# Edits to a minibinder against cyclic pyranopterin monophosphate synthase

The target was cyclic pyranopterin monophosphate synthase from Acidobacteriota.

Target sequence: MSNSPKQDEPGKVRMSDISDKPVSSRTAVASAKVFLNTETLDALRKGNVSKGDVLTIAKIAGVMATKRTPDLIPLCHPIKISKVDLRLEICDYGIYLESEVKANEKTGVEMEALTAVTIAALTIYDMCKPLQKDIEIGEIRLELKTGGKSGDFYR

Starting binder: GSSSKETEELAKEFLRRVDEAIERHEAGDMSDDDLIDELAAILLEAMRTGNEKIGEAVFERLLDNLDDETEDRVFELVLEAVRRRRERREKQ

Structure prediction before any mutation:
Amino acid sequence: MSNSPKQDEPGKVRMSDISDKPVSSRTAVASAKVFLNTETLDALRKGNVSKGDVLTIAKIAGVMATKRTPDLIPLCHPIKISKVDLRLEICDYGIYLESEVKANEKTGVEMEALTAVTIAALTIYDMCKPLQKDIEIGEIRLELKTGGKSGDFYR
Amino acid sequence: GSSSKETEELAKEFLRRVDEAIERHEAGDMSDDDLIDELAAILLEAMRTGNEKIGEAVFERLLDNLDDETEDRVFELVLEAVRRRRERREKQ
Repeated sequence: MSNSPKQDEPGKVRMSDISDKPVSSRTAVASAKVFLNTETLDALRKGNVSKGDVLTIAKIAGVMATKRTPDLIPLCHPIKISKVDLRLEICDYGIYLESEVKANEKTGVEMEALTAVTIAALTIYDMCKPLQKDIEIGEIRLELKTGGKSGDFYR
Repeated sequence: GSSSKETEELAKEFLRRVDEAIERHEAGDMSDDDLIDELAAILLEAMRTGNEKIGEAVFERLLDNLDDETEDRVFELVLEAVRRRRERREKQ
């Protein structure tokens, strides 16, 4: 009698098995936008601490969040991140956020990049909400992902 | 506001302070806790200038030069200090 491997049960939630994948250099870039009205943007540009405090605190929050991604996104593998960069830019519509995450790992780092911009955006929301009730976060997107065997993604 | 050259020079001074603290710690002249306290103070001072380029420069130097545990402890202290300042303002 042949011994076939058992199939996984349908509907069972589990992490992907990556035990046989090679370690490679992985990069992901994600972006997001926080939409702010003119009054809030003026306050950010003119405040003696608000612009620096908001942007730097949001960067700190985003960077710390990349390291906590498996705690926040339950099916993500723990990953040792080798580099995080998080750039925030004040624009006419609000704030543009962009993360770049790198690791030498068996799986991609797109969830870490997405988590970084998402938590940074939420931090901006929290810090700006005394100024504006209808802040919107949107356009949370993966911009690129490289280093996987299945090929690269570029938006 | 400051000119681009003046901003760059001030950022370099903050970065020298970061680099000197790290060097003293590597030389054994400073404990882990003292390094963490000093780096958090430097980042908080950079943030208080109100110039995003200066805060950004210090933030990036810390990201580039600290291991994960030290980096987390520095950022936690900075966030704690900011939270305390925010709470005092809201209660006034």

All structures and binding outcomes were computed predictions, not laboratory measurements.

## Step 1: E56D

Changing E to D at position 56 gave a large predicted gain and was carried forward. Both side chains, on binder helix 3, formed a salt bridge with target K59. Nearby, binder M47 gained contact with target D53, and binder E52 with target G52 and D53. The shorter acid may have let the binder sit closer to this loop.

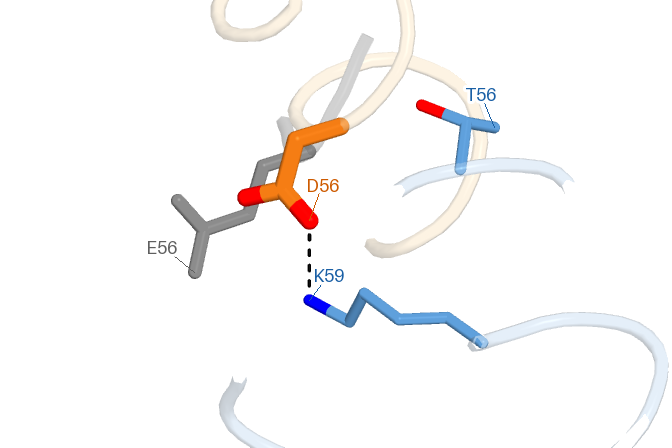
Binder E56D with target T56 and K59, showing the old side chain in gray, the new in orange and target residues in blue. Each close-up shows one of several predicted models, with close polar atoms joined by dashes; some don't hold up in repeat predictions, and the text doesn't count them.

## Step 2: E23A, M47V, F59Y

Together, E to A at position 23, M to V at 47 and F to Y at 59 were predicted to be harmful. Position 23 made no lasting target contact either way, and V47 on helix 2 kept the methionine's partners. Binder Y59 lost the phenylalanine's contact with target V63, while binder E52 loosened from the target loop. No single edit could be blamed.

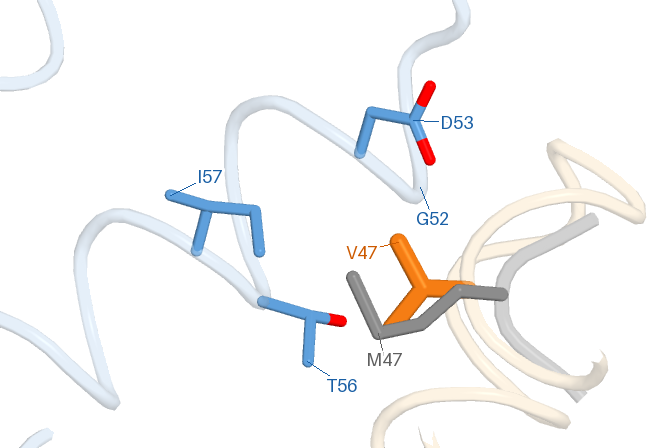
Binder M47V with target G52, D53, T56 and I57.

## Step 3: M47P, F59W, R86M

Substituting M to P at position 47, F to W at 59 and R to M at 86 made a poorer predicted binder. The binding orientation changed, and binder W59 added a hydrogen bond to target D85. However, binder P47 left target D53, T56 and I57 for G52, and binder M86 could not keep the salt bridge to target D126.

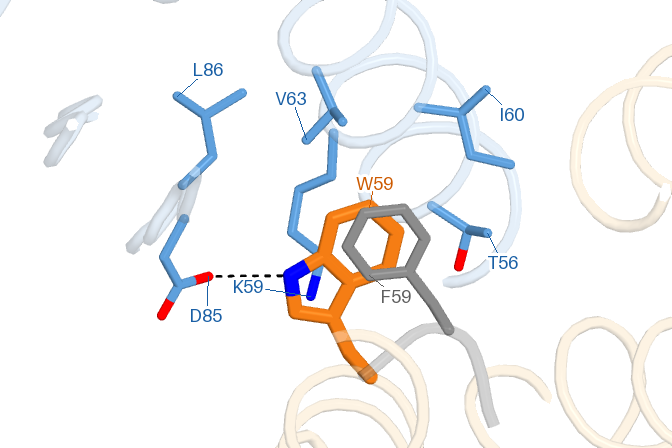
Binder F59W with target T56, K59, I60, V63, D85 and L86.

## Step 4: R86I

Alone, R to I at position 86 caused a large predicted loss. On binder helix 4, the arginine had paired with target D126 despite the nearby positive charge of target K129. Isoleucine found no stable partner, and binder E52 also lost loop contacts. The long, positive side chain probably anchored this end of the helix.

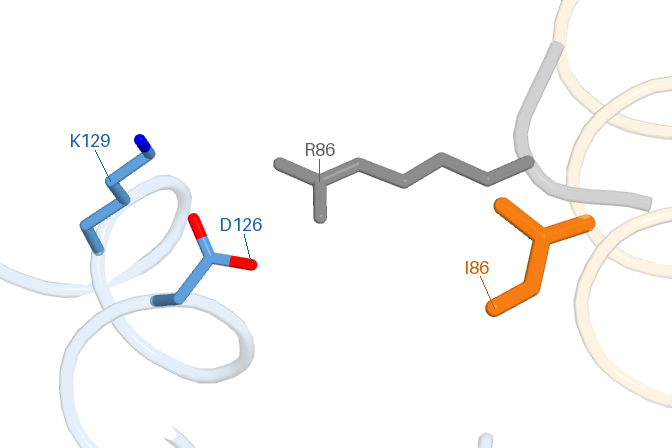
Binder R86I with target D126 and K129.

## Step 5: E52T, F59Y, R85A

The design with E to T at position 52, F to Y at 59 and R to A at 85 was inferior by the score. Binder E52 had hydrogen-bonded to the backbone of target V54, L55 and T56, whereas threonine only bonded to D53 and leaned on L55. Binder Y59 again missed target V63, and A85 gave up the arginine's contacts with target S50, K51 and D53.

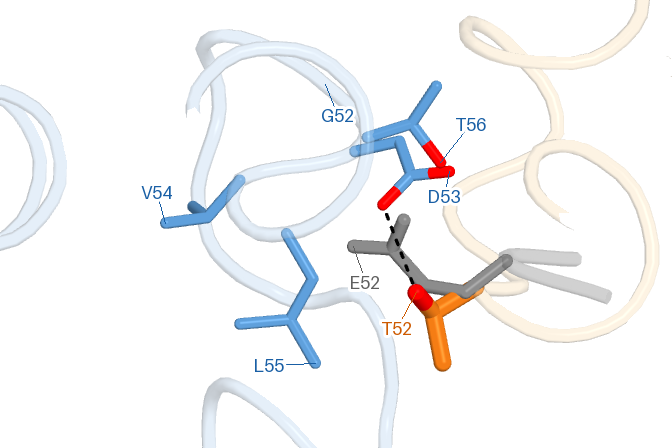
Binder E52T with target G52, D53, V54, L55 and T56.

## Step 6: E52T

By itself, E to T at position 52 was predicted to be harmful. The threonine merely grazed target D53 and L55, and binder R85 lost its hold on the target loop. In this setting, glutamate's reach and charge probably suited the backbone NH groups at the start of the target helix.

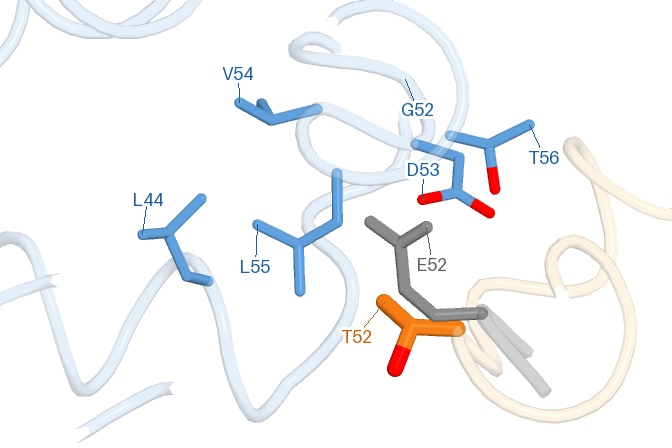
Binder E52T with target L44, G52, D53, V54, L55 and T56.

## Step 7: M47V

The single edit M to V at position 47 produced a predicted loss. Valine kept target D53 and T56 but lost I57, and binder E52 made fewer loop contacts. Here the shorter side chain may have filled the site less well.

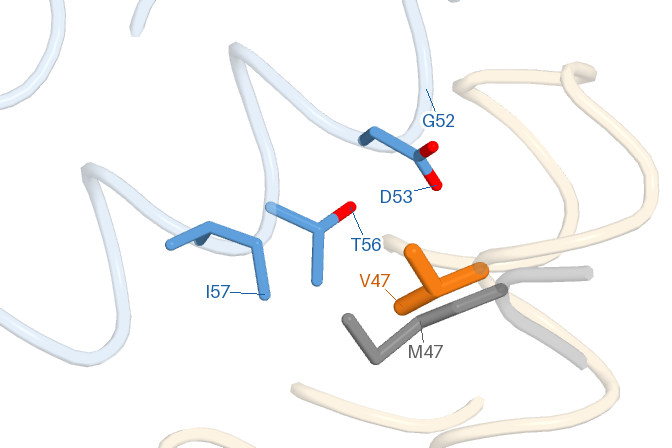
Binder M47V with target G52, D53, T56 and I57.

## Step 8: L63F, E71D, R86E

Combining L to F at position 63, E to D at 71 and R to E at 86 made a much poorer predicted binder. Binder F63 added contact with target V84, but D71 lost the salt bridge to target K67. Binder E86 lay against target K51 instead of pairing with D126, an interaction that step 4 had suggested was important.

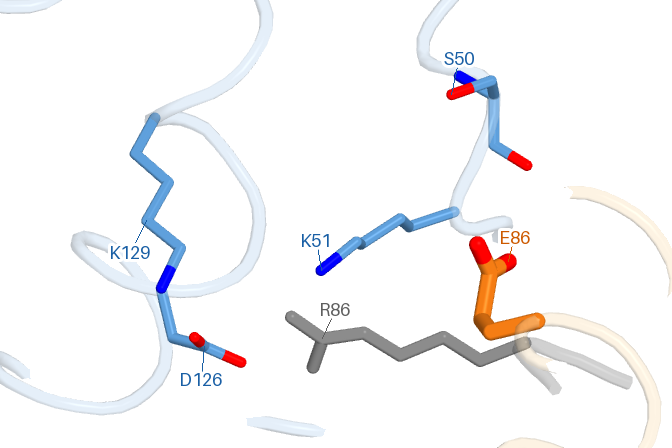
Binder R86E with target S50, K51, D126 and K129.

## Step 9: L43Y, E60M, R86S

A large predicted loss followed L to Y at position 43, E to M at 60 and R to S at 86. Binder Y43 rested on target T56. Binder M60 removed a likely repulsion with target D85, but also a salt bridge with target K59. Serine at 86 left target D126 without its binder partner, which may explain part of the result.

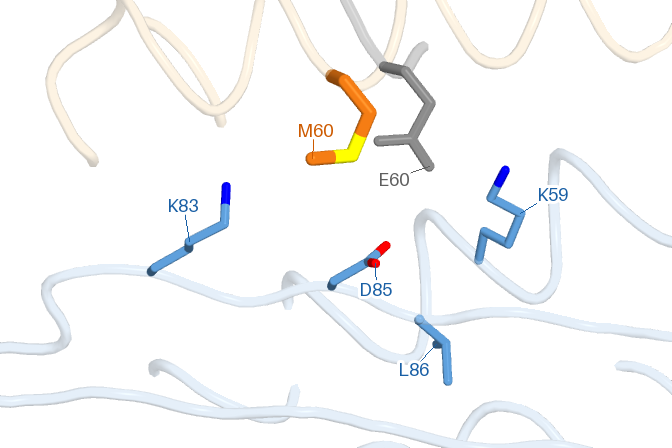
Binder E60M with target K59, K83, D85 and L86.

## Step 10: M47V, E52T, L63H

Together, M to V at position 47, E to T at 52 and L to H at 63 were predicted to be helpful, and all three were carried forward. Binder V47 touched target T56 and I57 and formed a main-chain hydrogen bond with D53, to which binder T52 also bonded. Binder H63 exchanged leucine's packing on target V63 for a hydrogen bond to the backbone of target V84. Binder L43 also settled against target I60.

V47 and T52 had each been unfavorable alone, so their value appeared to depend on context. H63 was never tested separately and could not be given the credit.

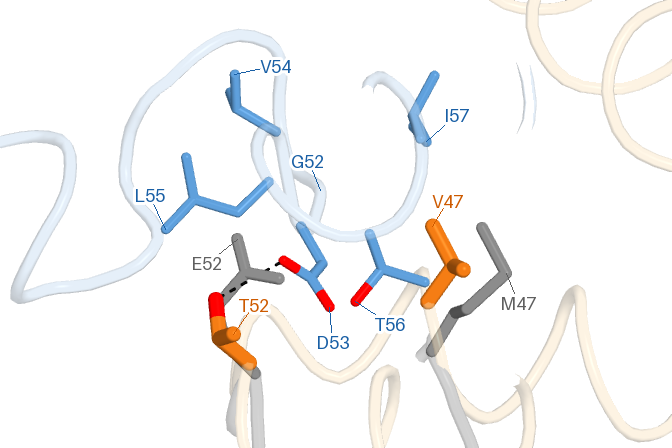
Binder E52T and M47V with target G52, D53, V54, L55, T56 and I57.

## Step 11: F75I, R85H, R89Q

Against the best design so far, F to I at position 75, R to H at 85 and R to Q at 89 were inferior by the score. Binder I75 still met target I60 and M64, while H85 and Q89 only brushed the target loop. Binder E60 moved near the like-charged target D85. These modest changes did not clearly explain the result.

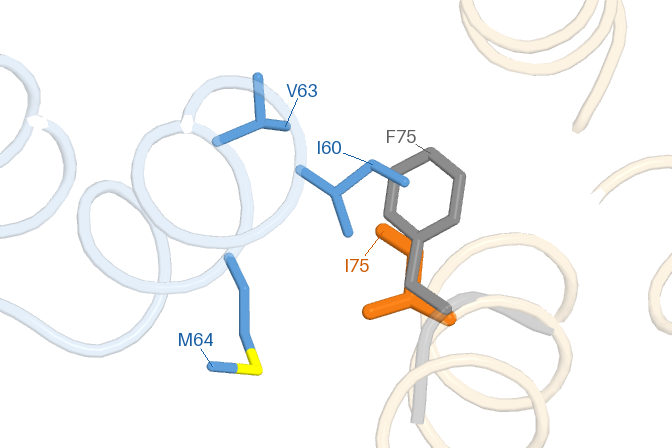
Binder F75I with target I60, V63 and M64.

## Step 12: D68E

Changing D to E at position 68 was predicted to be harmless but brought no clear gain, and it was not kept. The longer acid on helix 4 retained target K67 and added a salt bridge to K80. Binder E76 meanwhile lost its bridge to target R68, possibly cancelling any benefit.

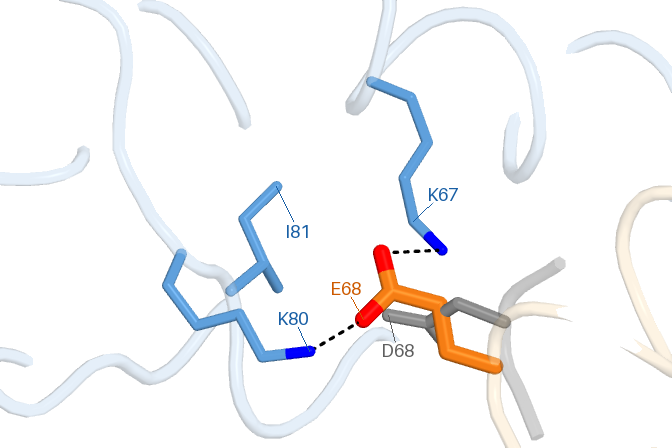
Binder D68E with target K67, K80 and I81.

## Step 13: F59R, H63Y, F75L

With F to R at position 59, H to Y at 63 and F to L at 75, the design was far inferior by the score. Binder R59 and Y63 hydrogen-bonded to the target backbone, and L75 kept the phenylalanine's partners. But the binder moved, position 59 left target K59 and I60, and binder V47 lost its bond to target D53. The new polar contacts apparently could not replace the earlier fit.

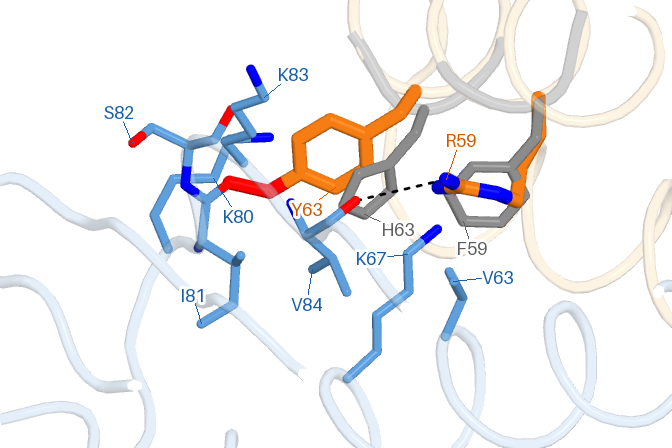
Binder H63Y and F59R, with the old binder overlaid on the new pose, beside target V63, K67, K80, I81, S82, K83 and V84.

## Step 14: L43E, G50L, E76Y

Introducing L to E at position 43, G to L at 50 and E to Y at 76 was predicted to be very harmful. Binder E43 placed a charge against hydrophobic target I60. In a binder loop, L50 replaced a flexible glycine and pressed on target G47 and G52. Binder Y76 lost the salt bridge to target R68 and most contact with M64. Any of these could have contributed.

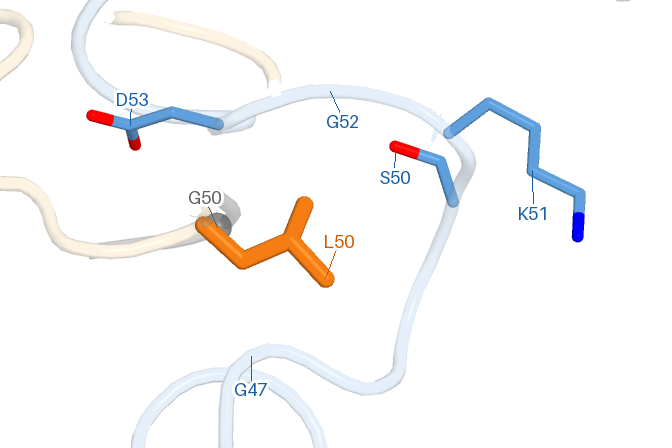
Binder G50L with target G47, S50, K51, G52 and D53.

## Step 15: G55L, L79F, R89E

The edits G to L at position 55, L to F at 79 and R to E at 89 yielded a large predicted loss. Binder L55 met target T56, F79 spread from target I60 onto I57, A61 and M64, and E89 left target K51. The binder shifted, and its V47 and T52 lost their hydrogen bonds to target D53. The added bulk may have pushed the surfaces apart.

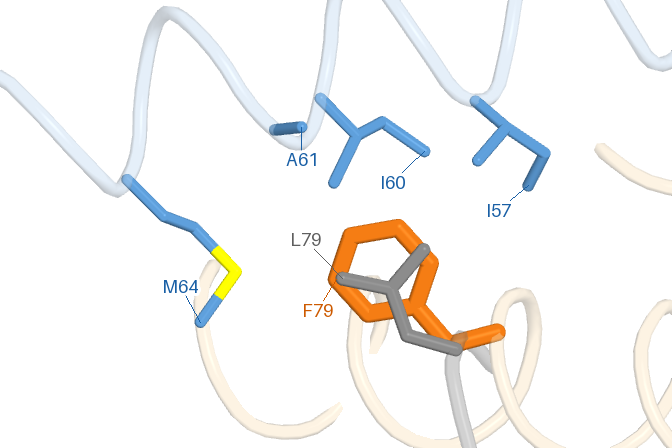
Binder L79F with target I57, I60, A61 and M64.

## Step 16: G55R

On its own, G to R at position 55 made a much poorer predicted binder. The glycine on helix 3 had only skimmed target D53 and T56. Arginine hydrogen-bonded to T56, but binder L43 lost target I60, and binder V47 lost target I57 and its bond to D53. As with leucine, there was probably too little room for the side chain.

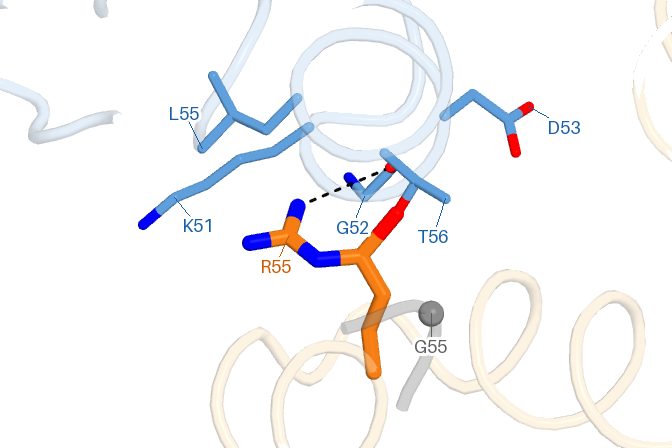
Binder G55R with target K51, G52, D53, L55 and T56.

## Final design

The best design overall came from step 10 and carried M47V, E52T, E56D and L63H. It was a far better predicted binder than the start, with a confidently modelled interface.

Final binder: GSSSKETEELAKEFLRRVDEAIERHEAGDMSDDDLIDELAAILLEAVRTGNTKIGDAVFERLHDNLDDETEDRVFELVLEAVRRRRERREKQ

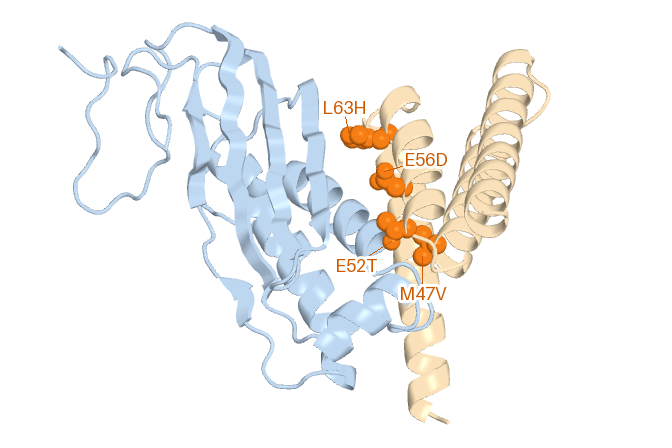
The final complex, with the target in pale blue, the binder in pale orange and side chains differing from the start as orange spheres.

## What the predictions favor

The predictions favored hydrophobic cover for target I57, I60, V63 and M64, supplied by binder L43, V47, F59, F75, L79 and V82. Around this patch, binder acids met the target's positive residues: D56 and E60 paired with K59, D68, E71 and D72 with K67, and E76 with R68. Position 68 accepted either acid.

Single edits gave the clearest support for a short acid at binder position 56, glycine at 55 and arginine at 86, opposite target D126. Binder V47, T52 and H63 were favored as a set, hydrogen-bonding to target D53 and the V84 backbone.

The predictions argued against bulk at position 55, removing R86, or introducing V47 or T52 alone. Replacing F59 also fared poorly, though always alongside other edits. New contacts generally brought no predicted benefit when the fit around target D53 was disturbed.